Fitting a minibinder to a zinc resistance-associated protein

The site on the zinc resistance-associated protein of a SAR86 cluster bacterium poses a mixed chemical problem. Its helices display leucines among arginines and lysines, so a partner must cover a greasy surface while accommodating positive charge. Every structure and binding effect described here is computed, and none is measured.

Target sequence: MRNIFLIVSVFFYTGLFFADHHGEKMKQKVGMENRAMMARLKLDLAELKGPPSVAEFAEKKVERLSNLDLLIASGKYDGMRLRRLEMLRNKIANEEIPGQEAINQRYEERLKKANKKLQQNNNRQEKARKQKRKYRKKD

Starting binder, 83 residues: DVEEIIEIALDNVEDDEELKDIVDQALDHSDDVETALVGAMFAIKELIEELEDSDEDNSEKIESAKDALIILESAKDIAEKEQ

Backbone model:
């Protein structure tokens, strides 16, 4: 059984509420902001399994490099665009695989930062709802 | 640097006005680069699922969107380190 399947189903359901009308750009703008917040929460929930092991970190790095190498070899990119993709690949390739303690510390810092941003977004949405009600009552 | 990588991802979707608009809105309405990247990735994944469920042949759009995801995923990993 995959807990990730349940989490993805919740985020997919929420996204459908905000994006079910593709022809309405105003609903897309509101849905995009909520999708960004929900996508952030989905990422944080997937990482709540705990920090990755050193082996899992290394495996993810290999996956990123393999995918970028396919794009670089595809022939779709040339000139400065190709050079920038190669720079991105090199940044990932040159990252040393950290020890488990450093991985754990990065993980805790990301959880703290994500929770802070989630609170900030909730406060902004509450402010916006209160202002909309205020203006409607004036009319 | 990350903004330049995002521009390359946007080029992959430039033929699809709706997909480009979704990515542009995610970038315009987010407070930081990592949050914008995650939002754009989520929107593109949902669009890919809709295109795959469609009766129409959307294989070129799906390939371009998957290529954009590859670029955005890598940019997100770098953004996690930097900010």
């Amino acid at each position: 059984m995959r807990n990730i399947f349940l989490i993805v189903s919740v985020f997919f359901y929420t996204g459908l509420f905000f994006a079910d009308h593709h022809g309405e750009k105003m609903k897309q703008k509101v849905g995009m902001e909520n999708r960004a917040m929900m996508a952030r929460l989905k990422l944080d929930l997937a990482e709540l399994k705990g920090p990755p092991s050193v082996a899992e970190f290394a495996e993810k790095k290999v996956e990123r490099l393999s995918n970028l190498d396919l794009l670089i070899a595809s022939g779709k990119y040339d000139g400065m665009r190709l050079r920038r993709l190669e720079m991105l690949r090199n940044k990932i390739a040159n990252e040393e695989i950290p020890g488990q303690e450093a991985i754990n510390q990065r993980y805790e810092e990301r959880l703290k930062k994500a929770n802070k941003k989630l609170q900030q977004n909730n406060n902004r949405q509450e402010k916006a709802r209160k202002q909309k009600r205020k203006y409607r009552k004036k009319d | 640097d990350v903004e330049e990588i995002i521009e390359i991802a946007l080029d992959n979707v430039e033929d699809d006005e709706e997909l480009k608009d979704i990515v542009d809105q995610a970038l315009d309405h987010s407070d930081d680069v990592e949050t914008a990247l995650v939002g754009a990735m989520f929107a593109i994944k949902e669009l890919i699922e809709e295109l795959e469920d469609s009766d129409e042949d959307n294989s070129e759009k799906i390939e371009s969107a998957k290529d954009a995801l590859i670029i955005l995923e890598s940019a997100k990993d770098i953004a996690e380190k930097e900010q």

The binder's fourth helix lays Ile70, Ile71 and Ile78 against the target's hydrophobic patch, its first helix adds Ile5 and Ile8, and acidic side chains meet the basic surroundings. This design is the initial reference, meaning the best design so far, from which each mutant is made and against which it is judged.

For the Q25I+V38I+F42K mutant, we expect far weaker binding than the reference's. Binder Gln25 only grazes target Gln28, and binder Val38 and Phe42, in the third helix, have no steady partners. The mutant cannot be placed reliably, and these sparse contacts do not explain the loss.

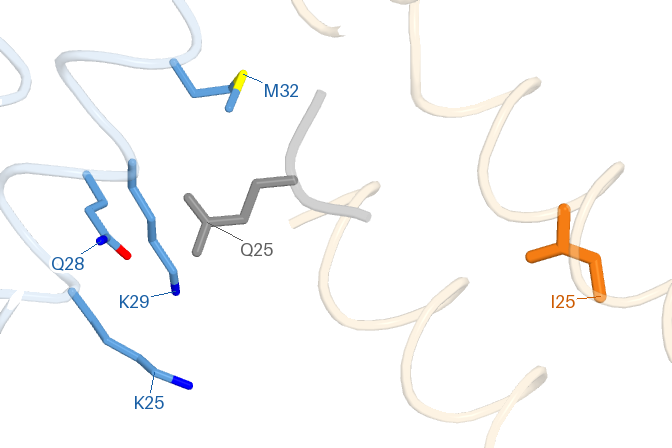
Q25I overlaid on the reference pose near target Gln28 and Met32, with the old side chain gray, the new one orange and target residues blue. Here and below, any dashes link polar atoms that lie close in one sampled model; the text follows the consensus of the predictions, so the two can differ.

With E73D, predicted binding improves. The shorter acid in the fourth helix keeps its salt bridge to target Arg64 but gives up packing against it. The binder shifts, its Asp11 and Asp15 pairing with target Arg84 and Arg81 while its Asp1 and Glu4 lose salt bridges. The benefit may come from this resettling. The mutant becomes the reference.

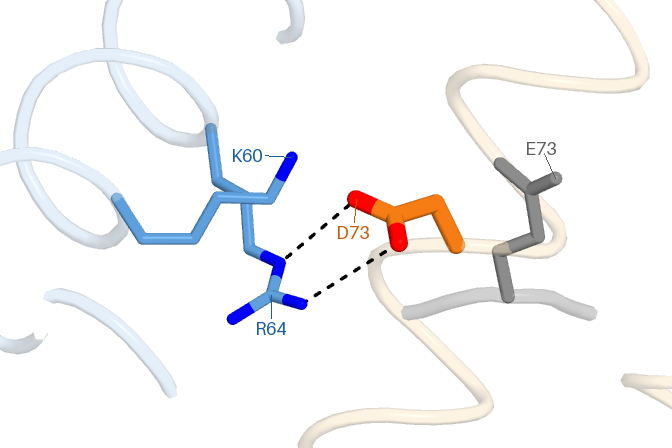
E73D beside target Lys60 and Arg64.

D11E is predicted to destabilize the complex. In the first helix, the longer acid pairs with both target Arg81 and Arg84, but the backbone hydrogen bond to Arg81 disappears, as does binder Asp15's salt bridge. Extra reach seems to disturb a better arrangement.

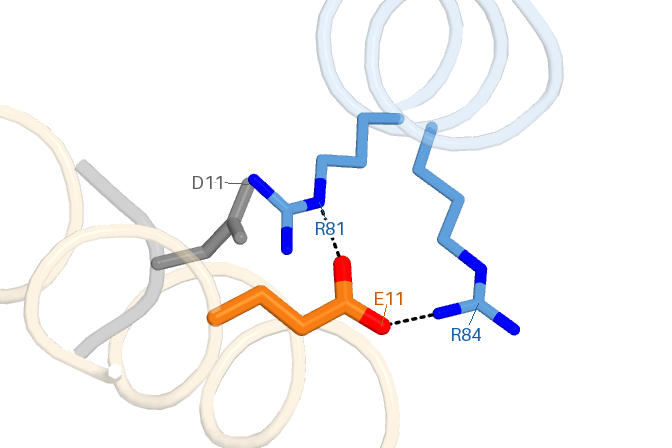
D11E beside target Arg81 and Arg84.

The E34Q+A36I+E80K form is expected to grip the target far less tightly. Binder Glu34 pairs with target Lys42 and Arg110, binder Glu80 shares that arginine, and binder Ala36 brushes target Met38. No dependable pose emerges. Neutralizing one acid and reversing another plausibly suits this basic surface poorly, though the bulkier isoleucine may contribute.

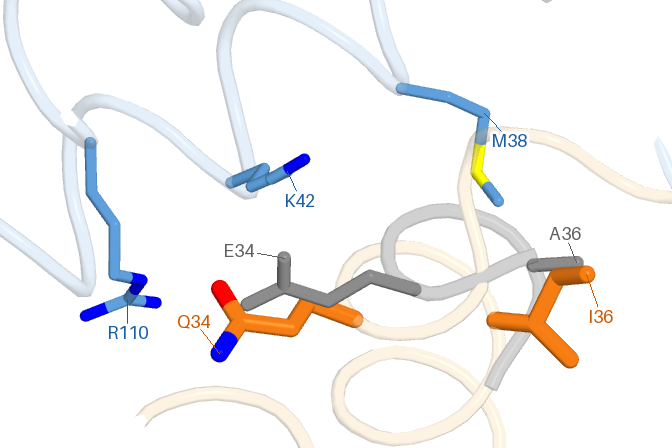
E34Q and A36I overlaid on the reference pose near target Met38, Lys42 and Arg110.

Computed affinity declines with D73T. Threonine rests against target Arg64 but cannot replace the aspartate's salt bridge, and the pose shifts. Together with E73D, this suggests that the position favors a side chain both short and charged.

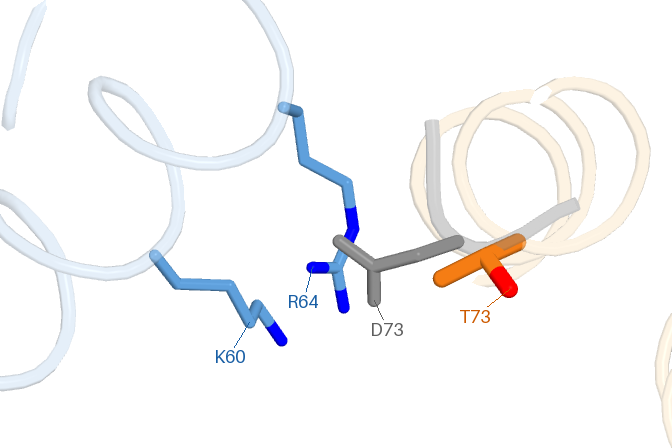
D73T beside target Lys60 and Arg64.

For E14A+D31N+S74D, we expect much weaker binding, and the mutant's placement is uncertain. The edits remove binder Glu14, which pairs with target Arg81, and loop residue Asp31, which pairs with target Arg35 and Arg124. They also put a charge where binder Ser74 meets target Leu68 and Leu88. Either lost attraction or the cost of burying an acid could be responsible.

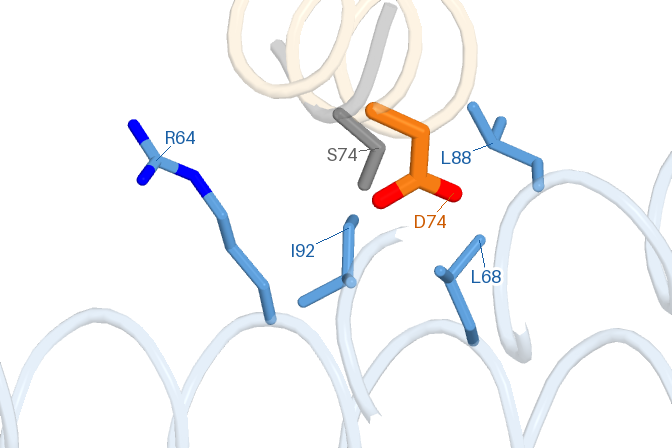
S74D overlaid on the reference pose near target Leu68, Leu88 and Ile92.

With A26V+D31A+I71M, modelled binding deteriorates sharply. Binder Met71 retains target Leu71 and Leu85 and reaches Tyr77 as well, but binder Val26 finds no steady partner. Binder Ala31 forfeits the salt bridges to target Arg35 and Arg124 and a hydrogen bond to Asn121. These losses, with others in the shifted pose, may outweigh the added packing.

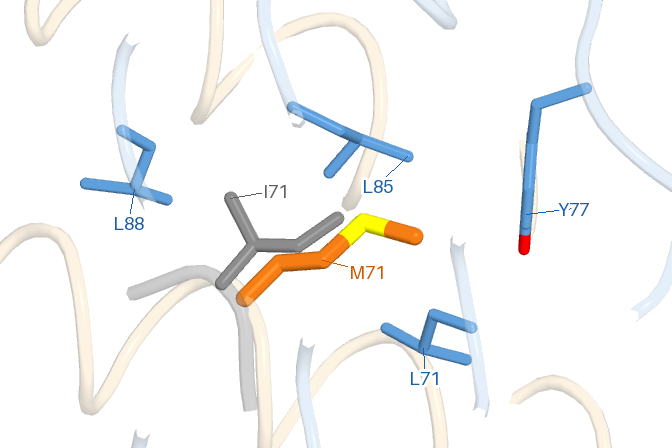
I71M among target Leu71, Tyr77 and Leu85.

N12F+G39D+K81A is predicted to stabilize the complex. Where binder Asn12 hardly reaches target Tyr77, phenylalanine lies against Tyr77, Arg81 and Leu85. Binder Asp39, in the third helix, gains salt bridges to target Lys42 and Lys117. Binder Ala81 gives up a salt bridge to target Glu95 but removes a positive charge near target Arg64. Better packing, new attraction and less repulsion are all plausible causes, and none is isolated. This mutant, still carrying E73D, becomes the reference.

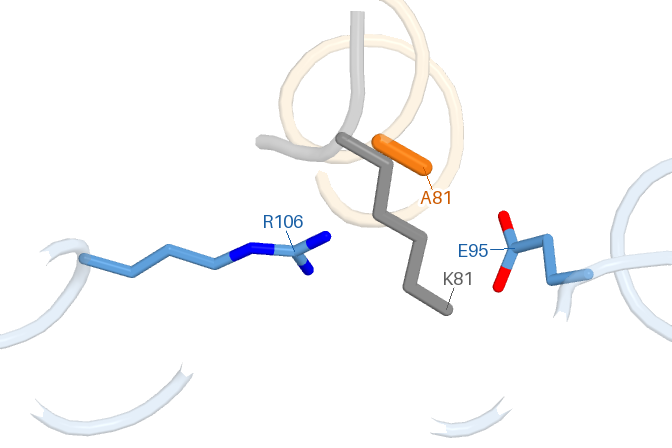
K81A near target Glu95 and Arg106, with the earlier binder overlaid on the mutant's pose.

Computed affinity for H29G+S64D+S74A stays near the reference's. Binder Gly29 loses a backbone hydrogen bond to target Lys117, while binder Asp64 pairs with target Lys76 and binder Ala74 settles against target Leu68. Gains and losses may cancel, and the edits are not kept.

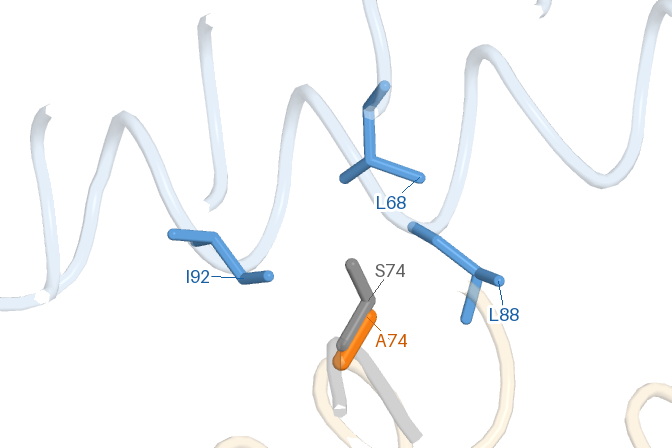
S74A beside target Leu68, Leu88 and Ile92.

For D67F+I70V+I78N, we expect far weaker binding. All three edits fall in the fourth helix. Binder Asp67 normally pairs with target Lys76 and hydrogen bonds to Tyr77, binder Ile70 covers target Leu68 and Leu71, and binder Ile78 covers target Leu88 and Ile92. The mutant has no trustworthy pose, perhaps because polar anchoring and hydrophobic cover suffer together.

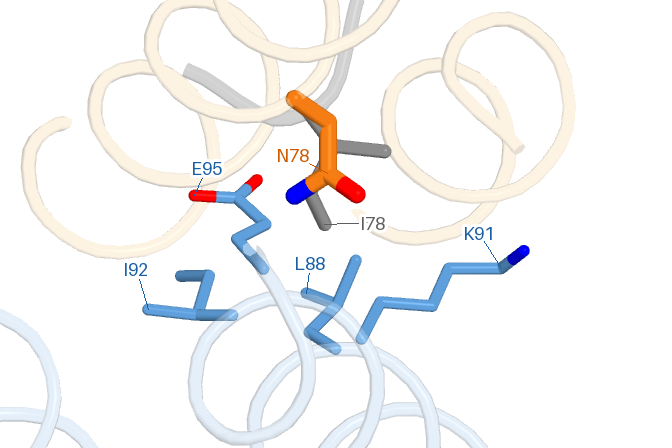
I78N overlaid on the reference pose near target Leu88, Lys91 and Ile92.

With E34Y+D67S+S74L, predicted binding falls steeply. Binder Tyr34 and Ser67 cannot keep the salt bridges to target Lys113 and Lys76. Binder Leu74 presses against target Arg64, Leu68 and Ile92, but binder Ile70 loses its hold on that leucine. The larger side chain may displace useful packing, compounding the loss of charge.

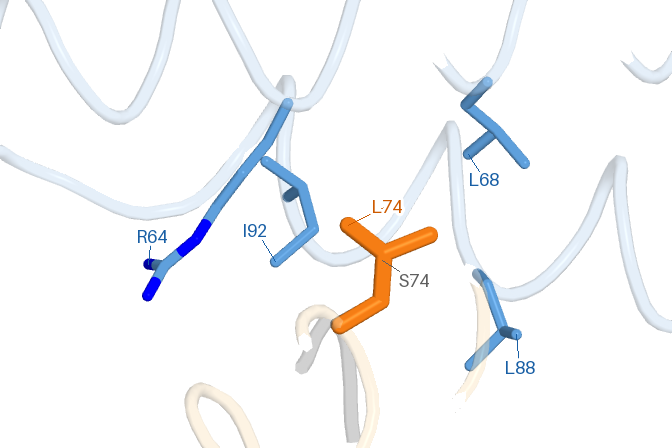
S74L among target Arg64, Leu68, Leu88 and Ile92.

D67E+S74N+I78V is predicted to destabilize the complex. Binder Glu67 and Val78 keep their predecessors' partners, while Asn74 reaches target Arg64, Leu68 and Ile92. Again binder Ile70 parts from target Leu68. The recurrence suggests crowding at position 74, although neither mutant tests it alone.

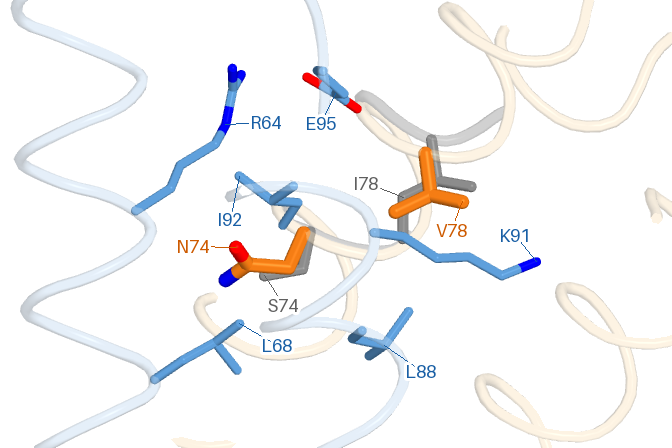
I78V and S74N near target Leu68, Leu88, Lys91 and Ile92.

The T35A+K76M+D77A form is expected to grip about as tightly as the reference, which stays in place. Binder Thr35 has little contact to lose. Binder Met76 removes a positive charge near target Arg64, while binder Ala77 gives up a salt bridge to that same arginine, so the effects may offset.

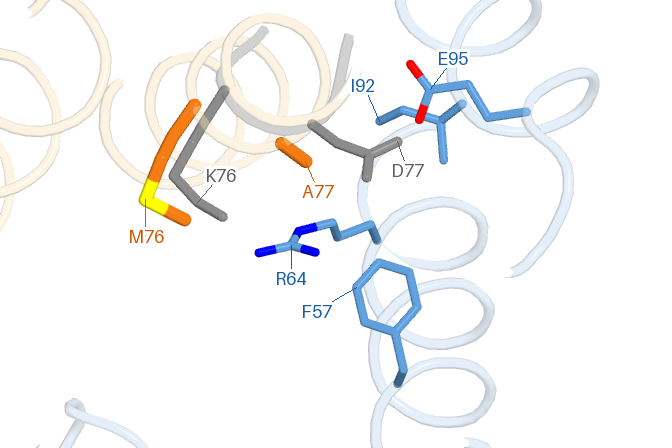
D77A and K76M near target Phe57, Arg64 and Glu95.

Computed affinity for D77A alone shows no real departure from the reference, and the edit is not kept. Alanine still touches target Arg64. The aspartate attracts that arginine but also sits near target Glu95, which may leave its charge with little net value.

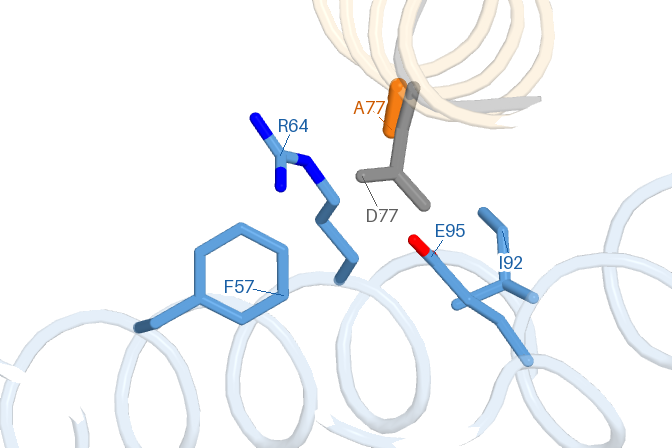
D77A near target Arg64 and Glu95.

For S74A alone, we expect binding on par with the reference's, so serine stays. Alanine meets target Leu68 more fully, and binder Phe12 and Ile71 gain packing, without evident benefit. Either small side chain appears to fit.

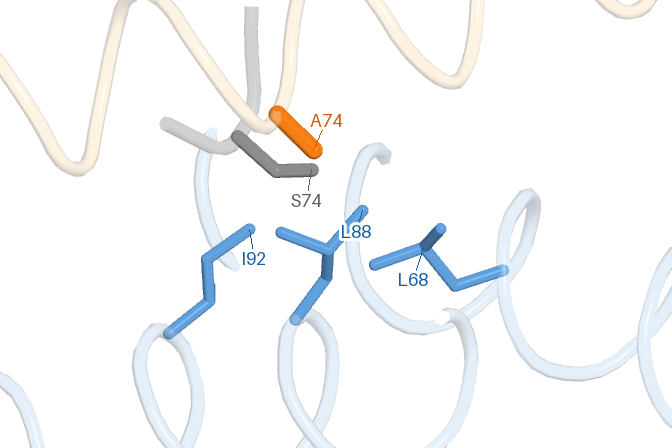
S74A facing target Leu68, Leu88 and Ile92.

With D32N+V38R+E63R, predicted binding holds steady, and the reference is unchanged. Binder Asn32 and Arg63 lose salt bridges to target Lys113 and Lys76, and binder Arg38 lies against the like-charged target Arg110. Added packing by binder Phe12 and Ile71 might compensate, but the contacts do not fully explain this tolerance.

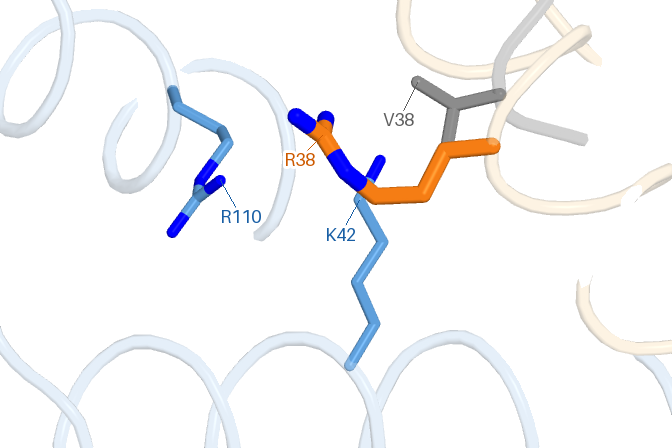
V38R near target Lys42 and Arg110.

The best design overall is N12F+G39D+E73D+K81A, with a confidently modelled interface and far better predicted binding than the starting binder.

Final sequence: DVEEIIEIALDFVEDDEELKDIVDQALDHSDDVETALVDAMFAIKELIEELEDSDEDNSEKIESAKDALIILDSAKDIAEAEQ

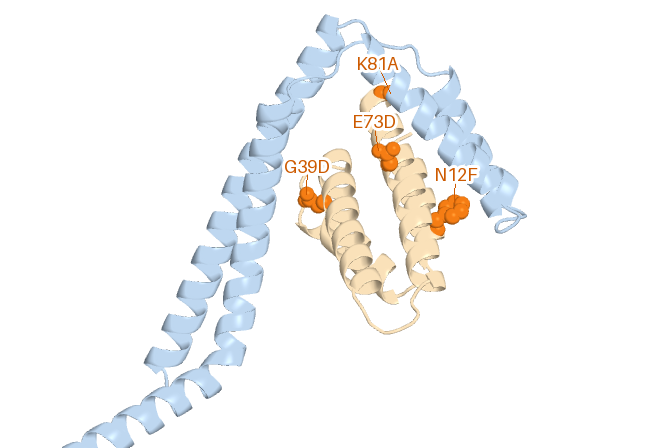
The final complex, with the target pale blue, the binder pale orange and the side chains changed by N12F+G39D+E73D+K81A as orange spheres.

The predictions favor a hydrophobic center bordered by well-placed acids. Binder Ile8, Phe12, Ile70, Ile71 and Ile78 cover the target's leucine-rich patch and Tyr77. Around them, binder Asp11 and Asp73 meet target arginines, and at both positions aspartate is preferred to glutamate. Binder Glu34, Asp39 and Asp67 pair with target lysines, and binder Ala81 avoids repelling target Arg64, although the support for these choices and for the hydrophobic ones comes only from contacts and combined edits.

The predictions also favor serine or alanine at binder position 74, since every mutant with a larger residue there fares worse. They argue against stripping acids from positions 34, 67, 73 and 80 or making position 78 polar, with only position 73 tested alone. Acids at 32, 63 and 77 appear dispensable, so even on this basic target, the placement of a negative charge seems to matter more than the total.